The starting design was an antibody Fv that lay across loops and helices of a DUF3870 domain-containing protein from Bacillota.

Target sequence: MEPFEIFISGYAKLPMGTTAEELYKVIAVGILVDKNTGEILDADCTLVTSVAKNLVNKLLVGKNILRFEEIEKAINERYFGTVKKSLISSIKKCHDKLKIILEEGPVEV

Starting design: VH: QVQLQQWGAGLLKPSETLSLTCAVYGGSISNYYLSWIRQPPGKGLEWIGEINHSGFTSYNPSLKSRVTMSVDTSKNQFSLKVSSVTAADTAVYFCARSDQANHSMDVWGKGTTVTVSS VL: QSVLTQPPSASGTPGQRVSISCSGSSSKRRYAGVWWYQQLPGTAPKLLIFTYRKRPSGVPDRFSGSKSGTSASLAISGLRSEDEADYYCAAFDYFTFEVVFGTGTKVTVL

Backbone model:
Amino acid sequence: MEPFEIFISGYAKLPMGTTAEELYKVIAVGILVDKNTGEILDADCTLVTSVAKNLVNKLLVGKNILRFEEIEKAINERYFGTVKKSLISSIKKCHDKLKIILEEGPVEV
Amino acid sequence: QVQLQQWGAGLLKPSETLSLTCAVYGGSISNYYLSWIRQPPGKGLEWIGEINHSGFTSYNPSLKSRVTMSVDTSKNQFSLKVSSVTAADTAVYFCARSDQANHSMDVWGKGTTVTVSS
Amino acid sequence: QSVLTQPPSASGTPGQRVSISCSGSSSKRRYAGVWWYQQLPGTAPKLLIFTYRKRPSGVPDRFSGSKSGTSASLAISGLRSEDEADYYCAAFDYFTFEVVFGTGTKVTVL
Repeated sequence: MEPFEIFISGYAKLPMGTTAEELYKVIAVGILVDKNTGEILDADCTLVTSVAKNLVNKLLVGKNILRFEEIEKAINERYFGTVKKSLISSIKKCHDKLKIILEEGPVEV
Repeated sequence: QVQLQQWGAGLLKPSETLSLTCAVYGGSISNYYLSWIRQPPGKGLEWIGEINHSGFTSYNPSLKSRVTMSVDTSKNQFSLKVSSVTAADTAVYFCARSDQANHSMDVWGKGTTVTVSS
Repeated sequence: QSVLTQPPSASGTPGQRVSISCSGSSSKRRYAGVWWYQQLPGTAPKLLIFTYRKRPSGVPDRFSGSKSGTSASLAISGLRSEDEADYYCAAFDYFTFEVVFGTGTKVTVL
């Protein structure tokens, strides 16, 4: 693992009454990113089925988290499962987190 | 191997519109931006803007009011227009393919010399 | 108005090491990635270093890149006459979605 590879996660509340909401109350997206460029190296999420998790991985890996609008478009075009808005919101939080990390520089202790 | 071929008119009068085309051969465009860069004689590189196959664009703010980019995905062709040219627009114009994930411009066209007469 | 500042020139004799700096004018870190391009006279630029320090296939290992804070550096070790060229750094401003090129450095081999 290179020193510039960092883990970022984001989560969002799930709509009431979904199967995932009954188990977790939130959806989470985790990404491994190159903090110097924003390149997504790996991705996972707390969706219920492995097929859905694998699709999200395929749609994110090789993209740039800083170009969020392009990721949002890809999800909208290819993901037709439940909780799509919560999924996109979770990814948006990953995007926002990296922008903060890059803008502030070293984190103060 | 991916290659970029570019063409367009090289001699313009002031106030005319510069129009250049760049075609992508031998590779995918779906994970890339096509960028336009110019270099005035004896000067450095100036990024003009970029466009991808879905039509997302970003422009250099100092040029944005005069620049239009477009894509013809059926031909893998990308166009640059710069309106209301002056002598300051005299430059070599390059197209380059930019990786959407890491922003590197790994393939460049050979350049088109554009001269705006006085 | 982002500007990446490079020294206008650098020189060395064959076999020496030459370093070129690239620094931003802003104290905030808003750039993603740093790239280096080599431009031989009369040619298009060629990608030399991407993502601060990675080399594309076919670029000799005597070219190396590094980063410290808002500054990046290109080093050429074992300088050769064919290294005489203009060198540009570049970065991506993720707030404005702009690519910014450095001011350029002419490397002369004495």

HC and LC mark the binder's heavy and light chains, each numbered sequentially rather than by an antibody scheme; residues without a chain label belong to the target. All structures and binding changes were computed, and none was checked by measurement.

Target Arg67 sat at the centre, forming a salt bridge with HC Glu50, hydrogen-bonding to HC Tyr33 and HC His103, and resting against LC Phe92 and LC Phe97. To one side, HC Phe56 covered helical Glu69, Glu70 and Lys73. The LC also reached the Asn36–Thr37 loop and the helix bearing Leu102 and Glu103. Each step modified the best design so far, the parent sequence.

## Step 1

LC T51K replaced a threonine touching Thr37, and LC R53N an arginine paired with Glu2. Predicted binding was about the same, and the parent sequence was kept. The lysine retained Thr37 and paired with Glu39, while the asparagine made no steady contact. One salt bridge may simply have offset the loss of another.

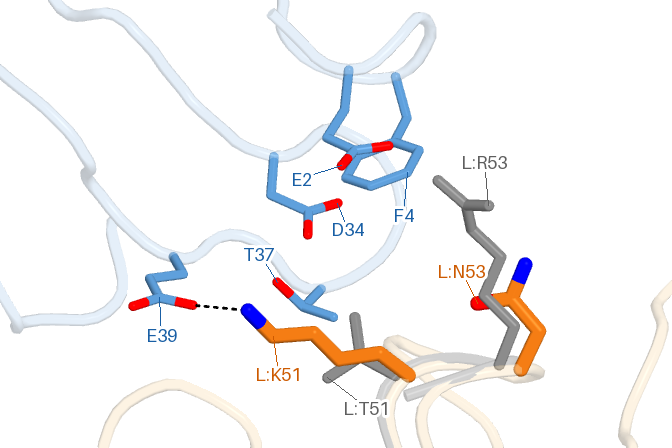
LC T51K and LC R53N near Glu2, Thr37 and Glu39, with old side chains gray, new ones orange and target residues blue. Throughout, dashed lines are the polar contacts of just the one model drawn; the text goes by what most predictions agree on, which may be fewer bonds.

## Step 2

HC H103F changed a CDR-H3 histidine hydrogen-bonded to Asn64 and Arg67, while LC Y52N removed a tyrosine lying against Asn36. The predicted gain was large, and both replacements were carried forward. The phenylalanine packed against Asn64 and Arg67, whereas the asparagine only grazed the target. LC Trp35 also met Thr37, and LC Phe92 met Leu66. A nonpolar ring probably fitted this central site better, although neither replacement was tested alone.

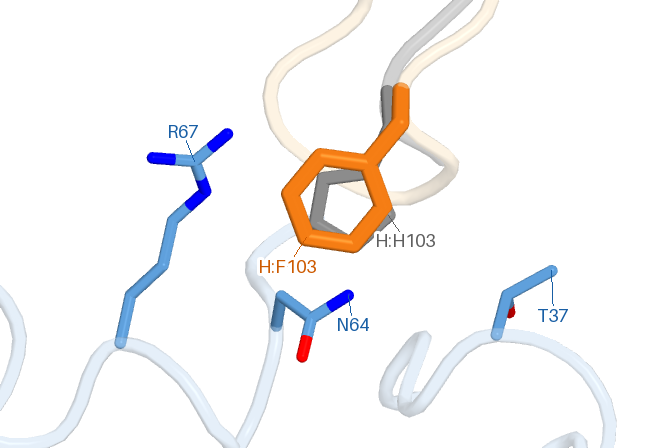
HC H103F beside Thr37, Asn64 and Arg67.

## Step 3

This step combined HC F56I, HC A101G, HC N102R and LC A32L. The phenylalanine had covered Glu69, Glu70 and Lys73; the other three had touched Glu39, Thr37 and Asn36, respectively. The variant was predicted to bind more tightly and became the parent sequence.

Isoleucine preserved the helix contacts, glycine added a backbone hydrogen bond to Gly62, and arginine paired with Glu39 while bonding to Arg67 through its backbone. Leucine spanned Asn36, Thr37, Leu66 and Leu102. A closer backbone fit and fuller hydrophobic packing could both have contributed.

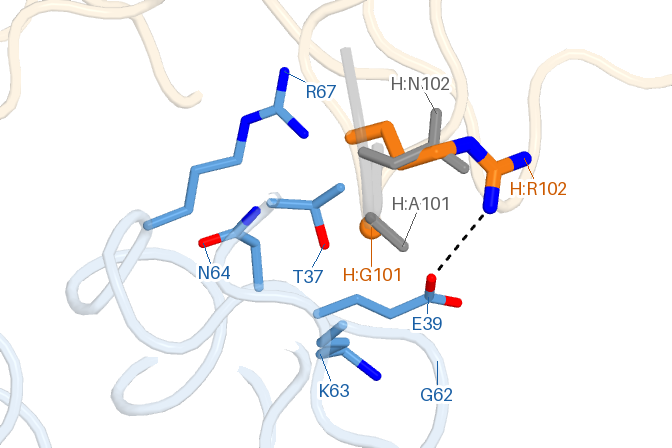
HC A101G and HC N102R near Glu39, Gly62 and Arg67.

## Step 4

In CDR-L2, LC T51N replaced a threonine against Asn36 and Thr37, and LC R53N an arginine that now lacked a steady partner. Predicted binding hardly moved, so neither was retained. LC Asn51 only brushed Asp34 and Thr37, and LC Asn53 stayed free, suggesting that these positions contributed little.

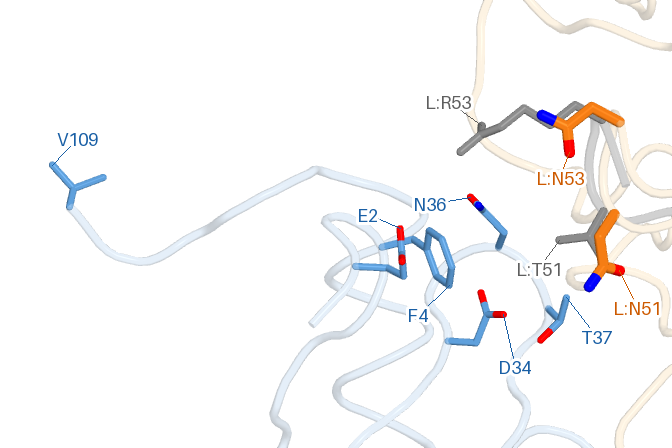
LC T51N and LC R53N near Asp34, Asn36 and Thr37.

## Step 5

HC S54Q, HC Q100H and HC F103E were joined by LC R30Y. The serine had touched Lys73, the glutamine Gly62, Lys63 and Arg67, the phenylalanine Asn64 and Arg67, and the arginine Glu103. Predicted binding was far weaker, and the set was dropped.

HC Glu103 formed a salt bridge with Arg67, HC His100 bonded to Glu70, and the other two kept their neighbours. However, Arg67 lost backbone hydrogen bonds from CDR-H3. The new charge pair may not have repaid those losses and the cost of stripping water from a carboxylate.

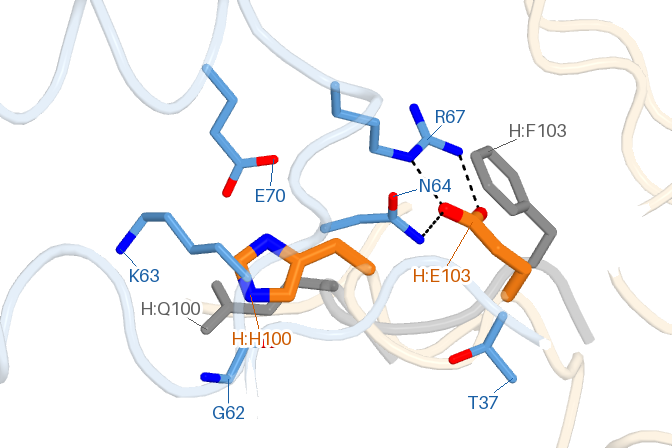
HC Q100H and HC F103E near Asn64, Arg67 and Glu70.

## Step 6

HC N31G and LC F95K accompanied LC T51N and LC R53N. Of the old residues, only the threonine had steady contacts, with Asn36 and Thr37. The result was a predicted gain, and all four entered the parent sequence. LC Lys95 formed a salt bridge with Glu103, LC Asn51 hydrogen-bonded to Asp34, and the other two found no partner. Because the CDR-L2 pair had been neutral in step 4, the lysine was a plausible, though unproven, source of the gain.

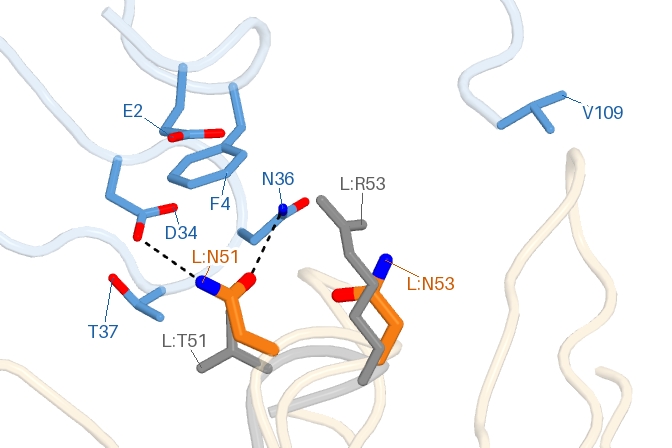
LC T51N and LC R53N with Asp34, Asn36 and Thr37.

## Step 7

The replacements were HC S54D, HC D99P, HC R102S and LC G33A. The serine had touched Lys73 and the glycine had bonded to Asn36. Both the aspartate and the arginine had lain near Glu39, with backbone bonds to Arg67. No clear change in binding was predicted, and the parent sequence stood.

HC Ser102 kept its backbone bond, HC Pro99 only skimmed Arg67, HC Asp54 approached the like-charged Glu77, and LC Ala33 added packing on Asn36. Losing the Glu39 salt bridge may have been balanced by relief from the old aspartate's repulsion.

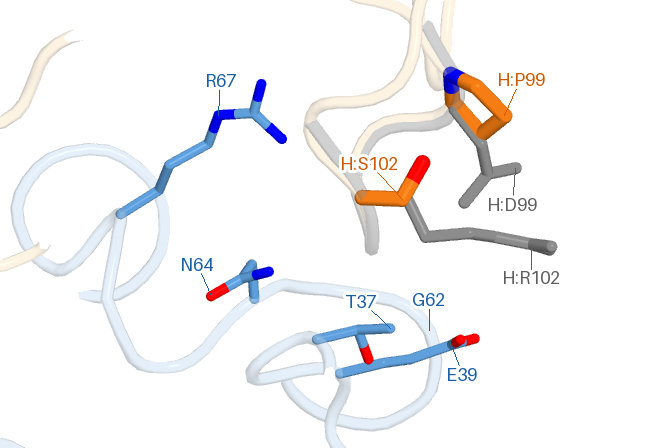
HC R102S and HC D99P near Glu39 and Arg67.

## Step 8

HC F103Q replaced the ring against Asn64 and Arg67. Alongside it, LC R29M altered a contact with Glu103 and Gly105, LC N51M one with Asp34, and LC F92W one with Leu66. A large predicted loss ruled the variant out. It could not be placed reliably on the target, so its contacts were unknown; removing the central ring or crowding Leu66 were possible causes.

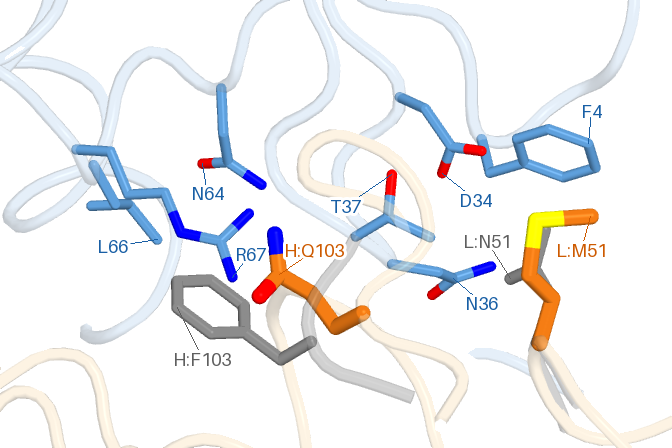
LC N51M and HC F103Q, overlaid on the parent sequence's pose, near Asp34, Asn64 and Arg67.

## Step 9

LC G33A added a methyl group where the backbone bonded to Asn36, and LC F92Y added a hydroxyl to the ring against Leu66. The pair was expected to hurt binding severely and was discarded. Both residues kept their partners, but HC Gly101 lost its Gly62 bond and LC Phe97 left Arg67. Since LC G33A had been tolerated in step 7, the likelier cause was a polar hydroxyl disturbing a close hydrophobic fit.

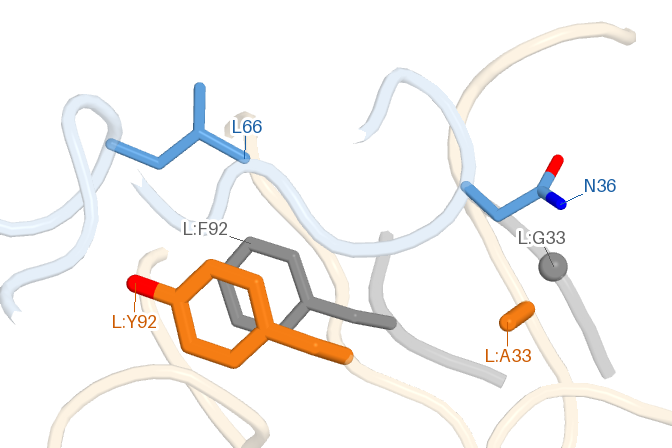
LC G33A and LC F92Y beside Asn36 and Leu66.

## Step 10

HC E50R reversed the charge paired with Arg67, and LC F97W enlarged a ring against that same residue. HC G101S changed the glycine bonded to Gly62 and Asn64, and LC Y94M the tyrosine contacting Leu102 and Glu103. The variant was predicted to bind far more weakly and was not kept. No dependable binding geometry emerged. Repulsion between HC Arg50 and Arg67 was a reasonable suspect, but could not be separated from the other changes.

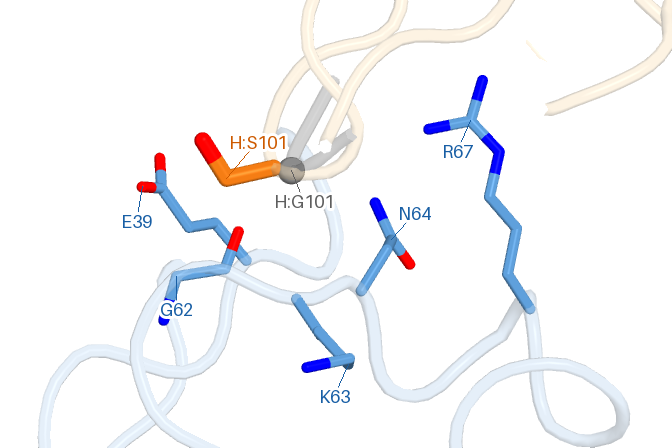
HC G101S, overlaid on the parent sequence's pose, near Gly62 and Asn64.

## Step 11

Four HC replacements, I56N, G101H, R102N and F103E, came together. The isoleucine had covered the helix around Glu70, while the CDR-H3 trio had engaged Glu39, Gly62, Asn64 and Arg67. Predicted binding became much weaker, leaving the parent sequence in place. The modelled complex was too uncertain to assign contacts. Exchanging two hydrophobic side chains for polar ones while enlarging the glycine may have spoiled the fit.

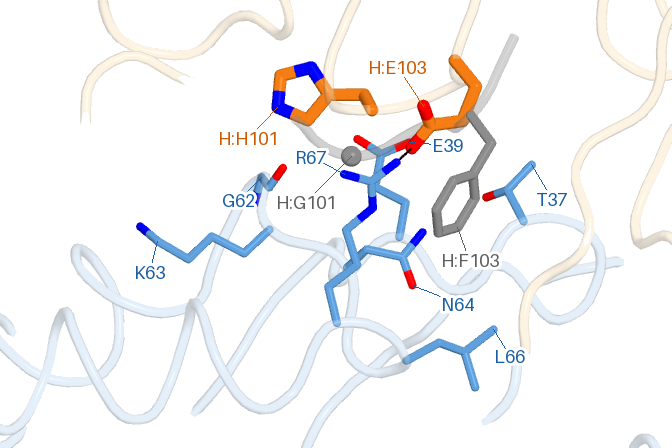
HC G101H and HC F103E near Gly62, Asn64 and Arg67.

## Step 12

HC G101M and HC R102G replaced the glycine bonded to Gly62 and Asn64 and the arginine paired with Glu39. This brought a predicted loss, and neither was adopted. Methionine lay against Glu39 and Gly62, but the Gly62 backbone bond and the salt bridge disappeared. As the arginine had been dispensable in step 7, bulk at HC position 101 or extra flexibility beside it seemed the likelier explanation.

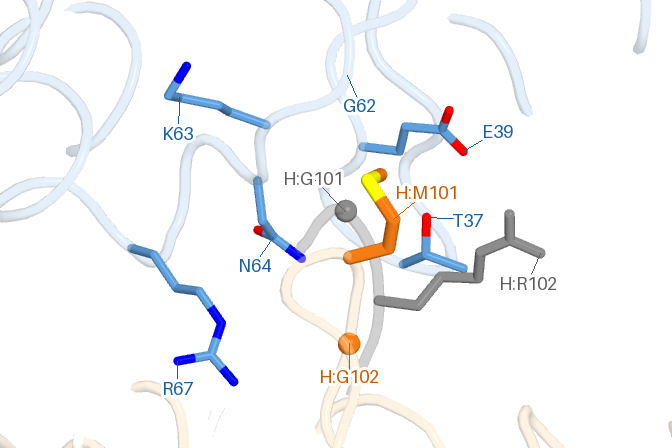
HC G101M and HC R102G near Glu39, Gly62 and Asn64.

## Step 13

HC S54D, at the Lys73 contact, was combined with LC R29N, LC Y94F and LC K95I, whose old residues had all engaged Glu103. Predicted binding stayed roughly level, and the parent sequence was retained. LC Asn29 hydrogen-bonded to the target's C-terminal backbone, while LC Phe94 and LC Ile95 packed against Glu103 without the former polar bonds. HC Asp54 again neared Glu77. Gains and losses at this edge apparently cancelled.

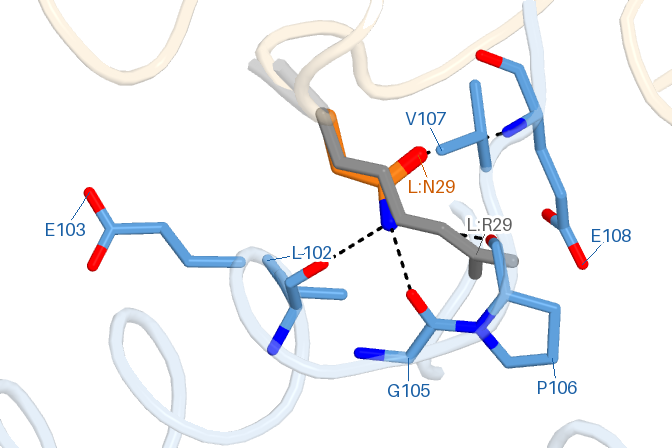
LC R29N beside Leu102, Glu103 and Gly105 through Glu108.

## Step 14

HC Q100T shortened a side chain against Gly62 and Lys63. LC R29N, LC G33A and LC N51G changed residues contacting Glu103, Asn36 and Asp34, respectively. Weaker binding was predicted, and the variant was set aside. The threonine lost Gly62, and LC Asn29 now barely reached Leu102. Hydrogen bonds to Asp34, Asn36 and Arg67 were also lost, probably outweighing a new salt bridge between LC Lys54 and Asp34.

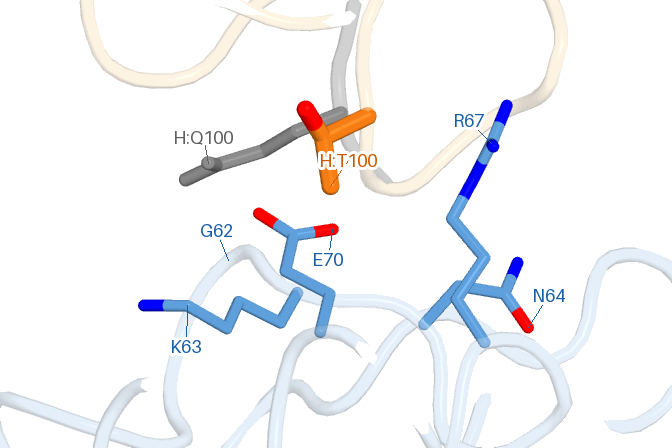
HC Q100T near Gly62, Lys63 and Arg67.

## Step 15

HC Y33H, HC E50H and HC F103D altered three partners of Arg67, while HC G101A restored alanine at the Gly62 contact. The predicted loss was large, and none was carried forward. Both histidines still contacted Arg67 and the aspartate formed a salt bridge with it, but CDR-H3 backbone bonds to Arg67 vanished, and the alanine lacked the Gly62 bond. As in step 5, an acid seemed a poor substitute for the ring.

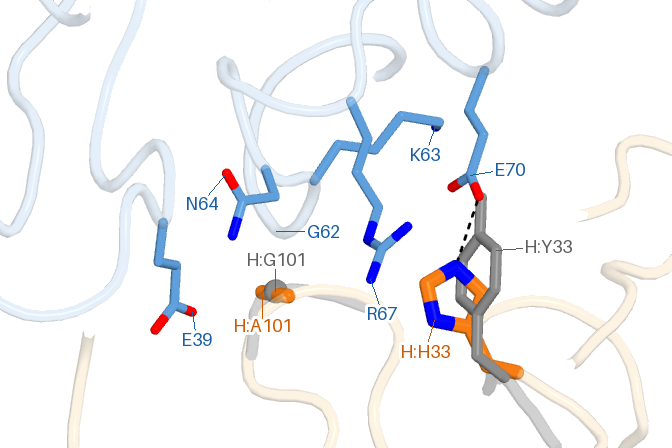
HC G101A and HC Y33H near Glu39, Gly62, Arg67 and Glu70.

## The final design

The best design came from step 6 and carried the replacements of steps 2, 3 and 6. It was predicted to bind far more tightly than the start, with a confidently modelled interface.

Final design: VH: QVQLQQWGAGLLKPSETLSLTCAVYGGSISGYYLSWIRQPPGKGLEWIGEINHSGITSYNPSLKSRVTMSVDTSKNQFSLKVSSVTAADTAVYFCARSDQGRFSMDVWGKGTTVTVSS VL: QSVLTQPPSASGTPGQRVSISCSGSSSKRRYLGVWWYQQLPGTAPKLLIFNNNKRPSGVPDRFSGSKSGTSASLAISGLRSEDEADYYCAAFDYKTFEVVFGTGTKVTVL

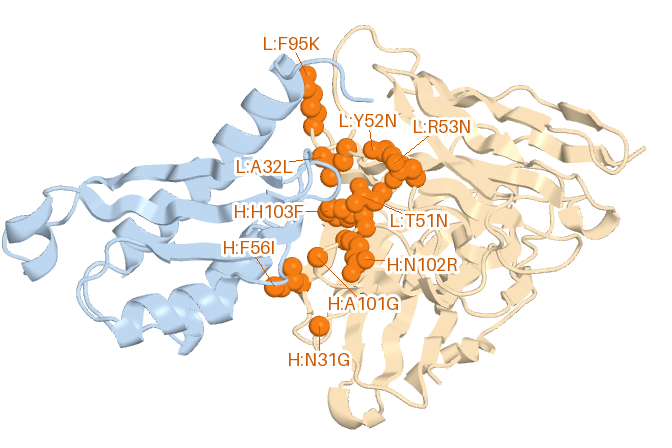
The final complex, with the target pale blue, the binder pale orange and side chains that differ from the start as orange spheres.

The predictions favored enclosing Arg67 with one acid, HC Glu50, and the aromatic rings of HC Tyr33, HC Phe103 and LC Phe97. They also favored a CDR-H3 backbone able to bond to Gly62, Asn64 and Arg67, with glycine at HC position 101. Hydrophobic side chains suited the flanks: HC Ile56 on the helix, and LC Leu32 and LC Phe92 around Leu66. Salt bridges to Glu39 and Glu103 accompanied gains but appeared replaceable, and CDR-L2 tolerated variation.

The features to avoid, all inferred from combined replacements, were polar or acidic residues at HC position 103, loss of the acid at HC position 50, bulk at HC position 101, and a larger or more polar ring at LC position 92.